Student: The target is a fimbrial-type adhesion domain-containing protein from Enterobacterales.

Target sequence: MFIRSWLYIAIGVIPILAHAQTGNITPGSLSMKGELIEAACVIDPLYREQWIEFGNISARDIAQGSGVLLTKNFNIKLTGCALASVIKPGSYYHSANVTFTGIPDSSDNQLLAIDGEARGFAIQLADTHGEILTLGKNTPDYALMDGDNILNFSASLVSTGRNIRAGDFYATARFFMDYL

Starting minibinder: QKLKLIGDPDNYKPEAEDSSPDFDVSVEIKEEDGFYEVTVRFKNLKTGKTKEVTFRMRPGDVRTVRVDL

This is the structural model for those sequences.
Amino acid sequence: MFIRSWLYIAIGVIPILAHAQTGNITPGSLSMKGELIEAACVIDPLYREQWIEFGNISARDIAQGSGVLLTKNFNIKLTGCALASVIKPGSYYHSANVTFTGIPDSSDNQLLAIDGEARGFAIQLADTHGEILTLGKNTPDYALMDGDNILNFSASLVSTGRNIRAGDFYATARFFMDYL
Amino acid sequence: QKLKLIGDPDNYKPEAEDSSPDFDVSVEIKEEDGFYEVTVRFKNLKTGKTKEVTFRMRPGDVRTVRVDL
Repeated sequence: MFIRSWLYIAIGVIPILAHAQTGNITPGSLSMKGELIEAACVIDPLYREQWIEFGNISARDIAQGSGVLLTKNFNIKLTGCALASVIKPGSYYHSANVTFTGIPDSSDNQLLAIDGEARGFAIQLADTHGEILTLGKNTPDYALMDGDNILNFSASLVSTGRNIRAGDFYATARFFMDYL
Repeated sequence: QKLKLIGDPDNYKPEAEDSSPDFDVSVEIKEEDGFYEVTVRFKNLKTGKTKEVTFRMRPGDVRTVRVDL
């Protein structure tokens, strides 16, 4: 009577999604440091919180790609820009830049990580001048005019070189302005 | 299949903040006569507990806020 031992090695390899974290976290203590600045402009409320939708992307289309799979444009509208400084009379603002922040991809810290079922790609941010935007770093300075200004960007799904899995995904990025 | 963008208040520039998938930090700014009222809200996403700190700032001020949560 031979008992066939099937050794079920349950390799519980849960892929650990690396969440890169910024700032210092101590158990039971949280902090935030920031500066109140003179804003030369008002961020249009409709553009301060927005969704960029990529639609459905098949694993076949991803696997056939050479790196950049899909690009969506977005913008940030600035309204009521007044370039003459109130707090420094005789001084003028000339430009703005943006800093985008979020959880970087585990394989490339310039890329924004995705979450959900999909695997093997991440989000690259760029401006319309072709500058690839690094998370946590200021964009180039963009010239401002009095009145309304529109800052134009793109978000691209890019292959990370890992095994590709289709599925639902989402990502979150924060941004903040600076005026110069 | 979407990216959410969330902007800070147009007159606020974070210099350093604690971040973690377990915690959320938000800033609200209200212009008052002669100053800005700044509220920083910390939320523990696992417990749902929150703490808020409110203080006054003027342009050029830098402030650090710490809470236990």

Tutor: Every structure and binding outcome here is predicted from a modelled interface, not measured.

Student: Judge the mutant with Q to G at binder position 1 and D to G at position 10: does binding drop?

Tutor: Yes, predicted binding drops sharply, so the starting design remains our reference. Binder Q1 rests against target G55, D168 and F169, while binder D10 hydrogen-bonds to the backbone of target I43. Glycine gives up those side-chain contacts and may also loosen both loops, though either change could dominate.

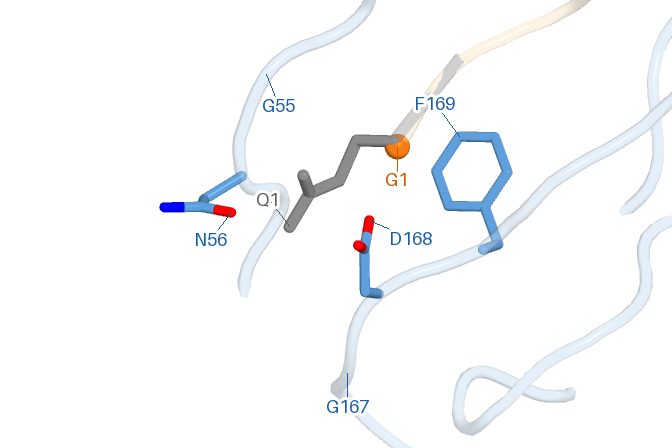
Q to G at position 1 near target G55, D168 and F169, with the old side chain gray, the new orange and target residues blue. Only one of the repeated predictions is pictured each time, with dashes for its possible hydrogen bonds; the text goes by what most predictions agree on, which may be fewer bonds.

Student: Suppose we introduce L to Y at position 5 and D to M at position 10. What happens?

Tutor: Predicted binding decreases greatly, and no reliable bound arrangement emerges. In the reference, binder L5 nestles among target F74, F100, A173 and F175. Tyrosine may be too bulky and polar for that hydrophobic pocket, but there are no new contacts to check this against.

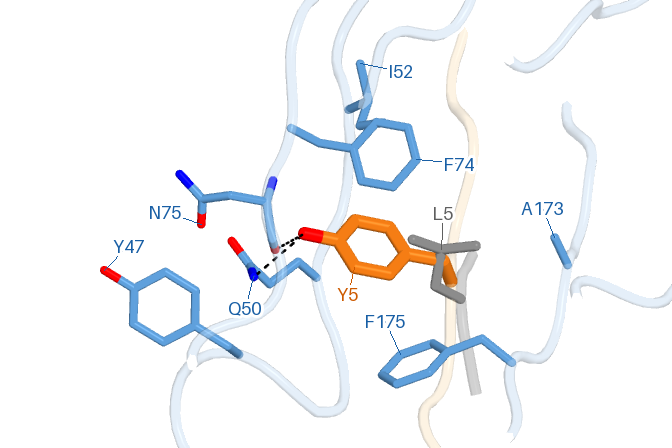
L to Y at position 5, near target F74, A173 and F175.

Student: Give me a verdict on D to N at position 10, K to R at position 13 and E to D at position 15.

Tutor: Decline, in the prediction. Binder R13 keeps the salt bridge to target D178 and adds another to E35, but the shorter binder D15 loses its bridge to target K33. Nearby backbone bonds to target K33 and S31 also disappear, suggesting that the strand pairing frays.

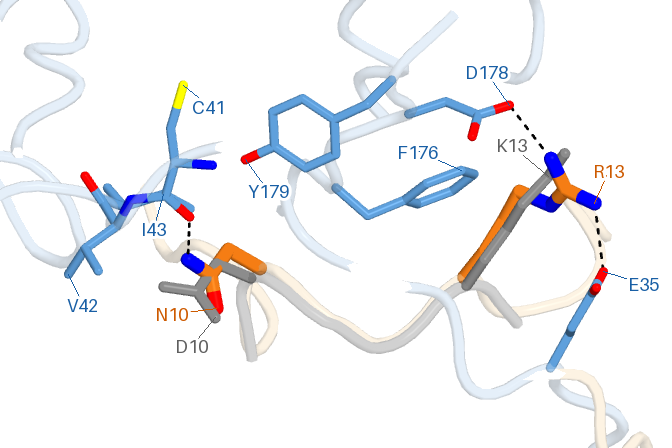
K to R at position 13 and D to N at position 10, with target E35, D178, C41 and I43.

Student: Do D to E at position 8 and I to K at position 29 do anything at all?

Tutor: Yes, they greatly weaken predicted binding. Binder E8 preserves the aspartate's contacts with target R174, F175 and F176. Binder I29 leans on target L36, which lysine only grazes, so putting a charge beside that leucine is a plausible cause.

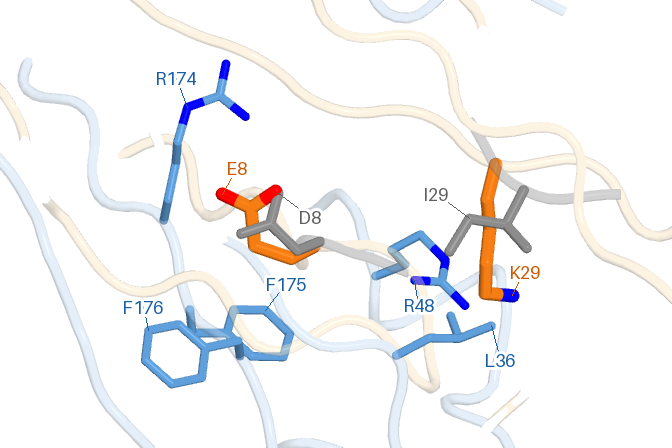
D to E at position 8 and I to K at position 29, with target L36, R48 and R174.

Student: Would R to E at position 58, G to N at position 60 and R to T at position 66 make it bind differently from the reference?

Tutor: Yes, more weakly, by prediction. Binder position 58 stays marginal, and position 60 keeps its backbone bond to target L36. Threonine at 66 hardly reaches target S31, where arginine fits closely, which may contribute.

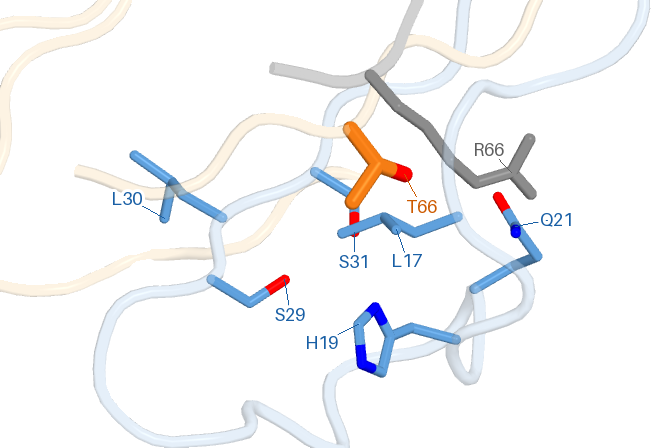
R to T at position 66, near target S29, L30 and S31.

Student: Judge I to P at position 6, D to K at position 18 and R to E at position 66: does binding drop?

Tutor: Yes, it is predicted to drop steeply. Proline has no backbone NH to donate, and the binder's first strand loses a hydrogen bond to target A173, a likely cost. Binder K18 also loses the aspartate's side-chain bonds to target S31, while binder E66 still touches that serine.

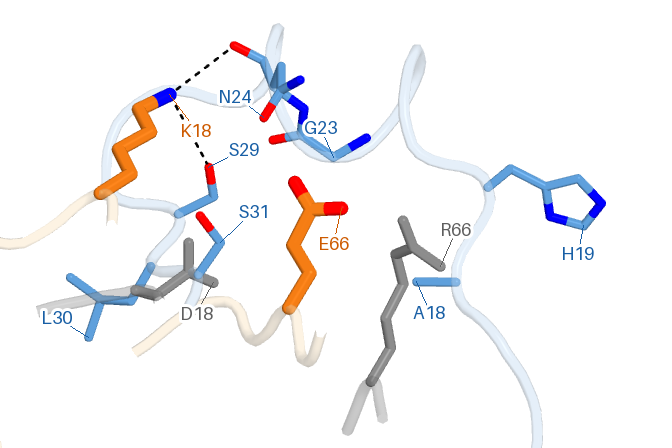
D to K at position 18 and R to E at position 66, near target N24 and S31.

Student: What happens with L to Q at position 5, P to H at position 9 and E to N at position 17?

Tutor: Computed binding decreases. Binder Q5 still reaches target F74 and F100 but loses A173 and F175; its polar amide probably suits the pocket poorly. Binder H9 also eases away from target R48, and binder N17 lets go of target M32, so the cost may be shared.

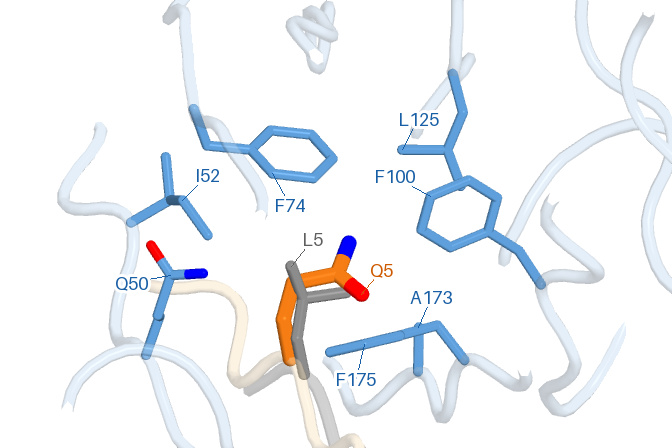
L to Q at position 5, among target I52, F74, F100 and F175.

Student: What is the effect of Y to F at position 12, D to R at position 18 and S to T at position 19?

Tutor: None, essentially, in the prediction, so the reference stands. Binder F12 keeps the ring's contacts with target M32, G34 and E35 without the hydroxyl's bond to G34. Binder R18 leaves target S31 and sits near the like-charged R174, while binder position 19 stays peripheral. The lost hydrogen bonds appear dispensable.

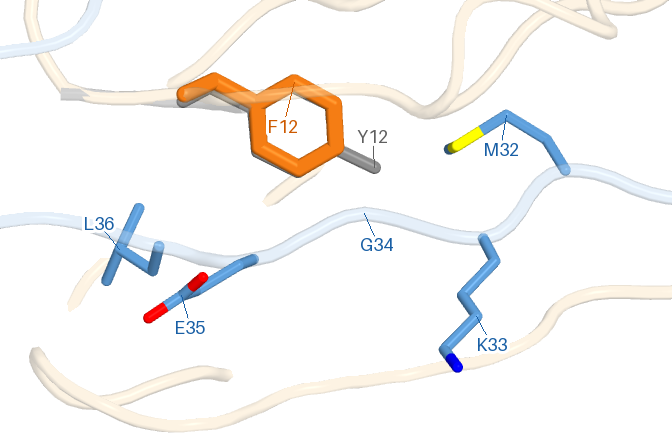
Y to F at position 12, beside target M32, G34 and E35.

Student: Do L to E at position 5 and N to F at position 11 affect binding at all?

Tutor: Yes, modelled binding weakens greatly, and the binder shifts. Binder E5 touches target F74 and F175 but loses F100 and A173, and burying a carboxylate there is probably expensive. Binder F11 also forfeits the asparagine's backbone bond to target I37.

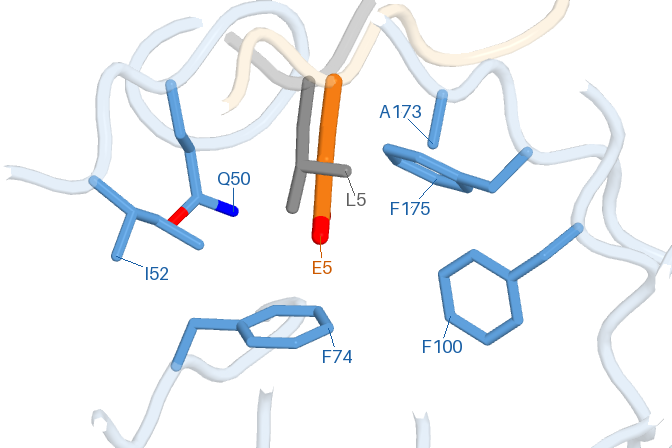
L to E at position 5, among target F74, F100 and F175.

Student: Would a mutant with K to R at position 2 and D to N at position 61 bind any differently?

Tutor: Yes, far more weakly in the prediction, with no trustworthy placement on the target. In the reference, binder K2 lies against target W51 and E53, and binder D61 pairs with the backbone of target L36. Both changes look conservative, and the contacts don't explain the result.

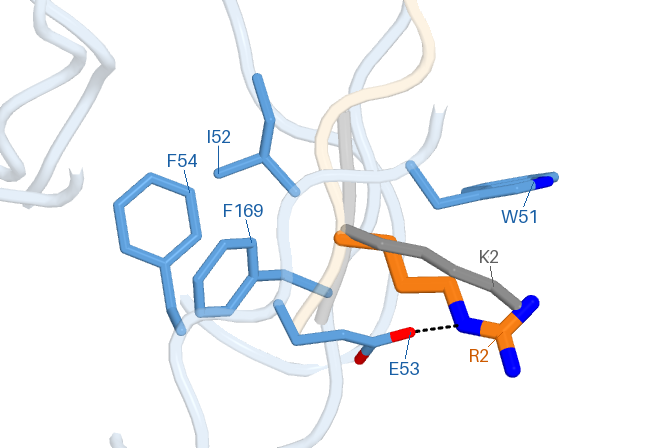
K to R at position 2, near target W51, E53 and F169.

Student: Judge Q to M at position 1, Y to F at position 12 and D to K at position 18: does binding drop?

Tutor: Yes, predicted binding drops. Binder M1 gains contact with target N56 and I57 but loses the backbone bond to F169 and the side-chain bond to D168. Binder F12 keeps its ring contacts, while K18 has no lasting partner. Since similar changes at 12 and 18 appear in the neutral mutant, methionine is the likelier cause.

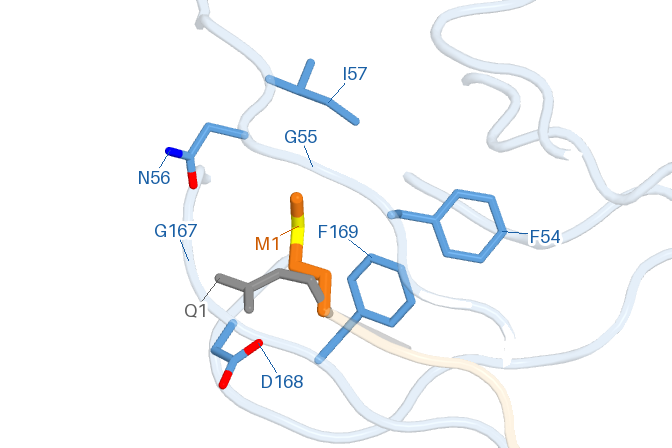
Q to M at position 1, near target N56, I57, D168 and F169.

Student: What happens if we introduce V to S at position 62, R to H at position 66 and L to G at position 69?

Tutor: Expected binding decreases a great deal. All sit on the binder's last strand. Its S62 and H66 only brush target K33, E35 and S31, and its G69 keeps the backbone bond to target G28 but loses contact with L30. Backbone pairing seems to need side-chain support here.

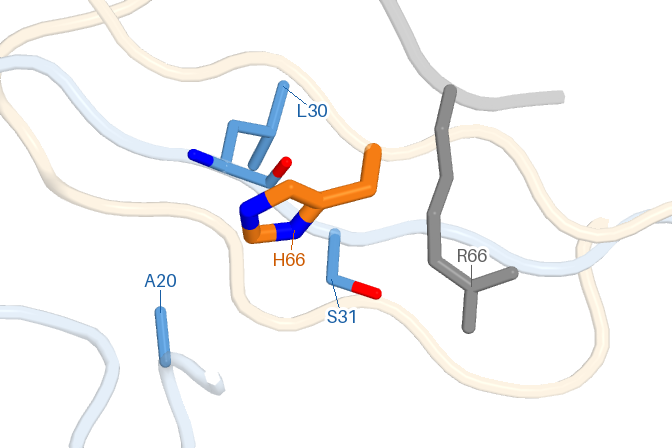
R to H at position 66, near target A20, L30 and S31.

Student: Describe I to L at position 6 with P to Y at position 14.

Tutor: Improvement, as predicted, and this mutant becomes the reference. Binder L6 retains the backbone bonds to target A173 and F175 and now reaches E49. Binder Y14 trades proline's contact with target F176 for M32 and R174, hydrogen-bonding to the latter. Covering more surface with the pairing intact may explain the gain, but neither change can be credited alone.

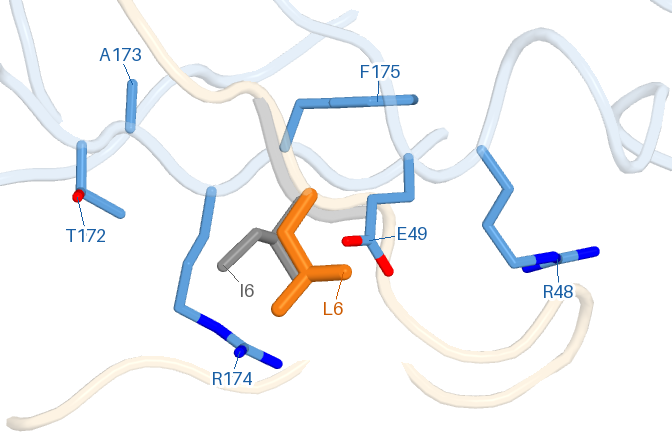
I to L at position 6, near target E49, A173 and F175.

Student: On that reference, do D to N at position 8 and D to L at position 61 do anything?

Tutor: Yes, they weaken predicted binding, so neither is kept. Binder N8 holds its backbone bonds but loses the salt bridge to target R174, and binder L61 still pairs with target L36. The lost charge may matter, although the neutral mutant also lacks that bridge.

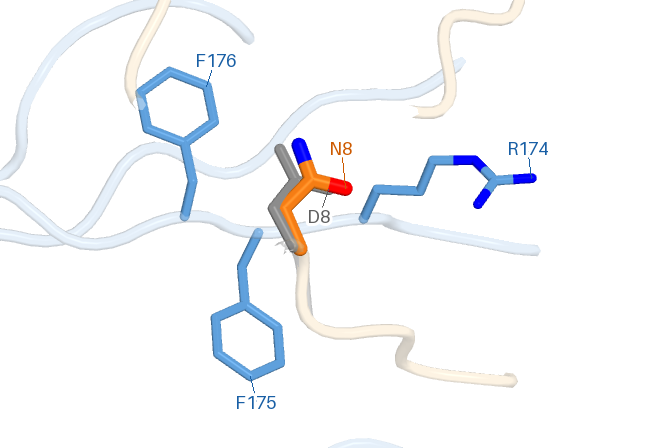
D to N at position 8, beside target R174, F175 and F176.

Student: Would K to R at position 4, G to S at position 7 and P to I at position 59 make it bind differently from the reference?

Tutor: Yes, more strongly, by prediction, and all three are kept. Binder R4 preserves the salt bridge to target E49 and extends over Y170 and T172. Binder S7 adds contact with target R48 and F175. Binder I59 touches target I37 and E38 as well as proline's partners, L36 and I87. Each plausibly fills spare room, though their separate contributions are unknown.

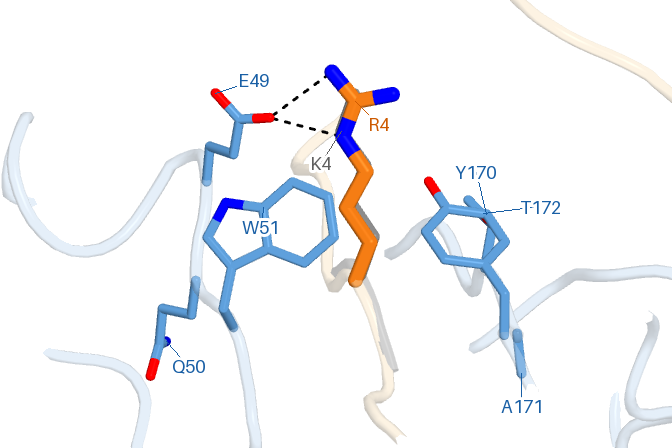
K to R at position 4, near target E49, W51, Y170 and T172.

Student: Which design is best overall?

Tutor: That mutant, which carries R4, L6, S7, Y14 and I59 and is predicted to bind far better than the start.

Final sequence: QKLRLLSDPDNYKYEAEDSSPDFDVSVEIKEEDGFYEVTVRFKNLKTGKTKEVTFRMRIGDVRTVRVDL

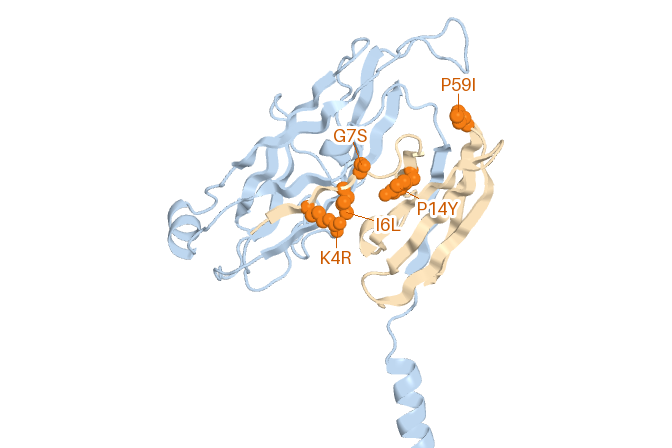
The final complex, with the target pale blue, the binder pale orange and side chains that differ from the start as orange spheres.

Student: So what does this target want from a binder?

Tutor: The predictions favor extensive backbone pairing backed by close-fitting side chains. Binder positions 1 to 8 run between target segments R48 to F54 and F169 to F175, while binder positions 11 to 17 and 60 to 69 pair along target G28 to I37.

They favor leucine at binder position 5, in the aromatic pocket, and hydrophobic side chains at 29, 59, 62 and 69. Position 12 appears to accept tyrosine or phenylalanine. Binder Q1 and R66 look worth keeping, and the gains come in groups: L6 with Y14, then R4 with S7 and I59.

With the caution that every mutant combines changes, the predictions argue against polar, charged or oversized residues at 5, proline at 6, lysine at 29, and trimming the contacting side chains at 1, 10, 62 or 69.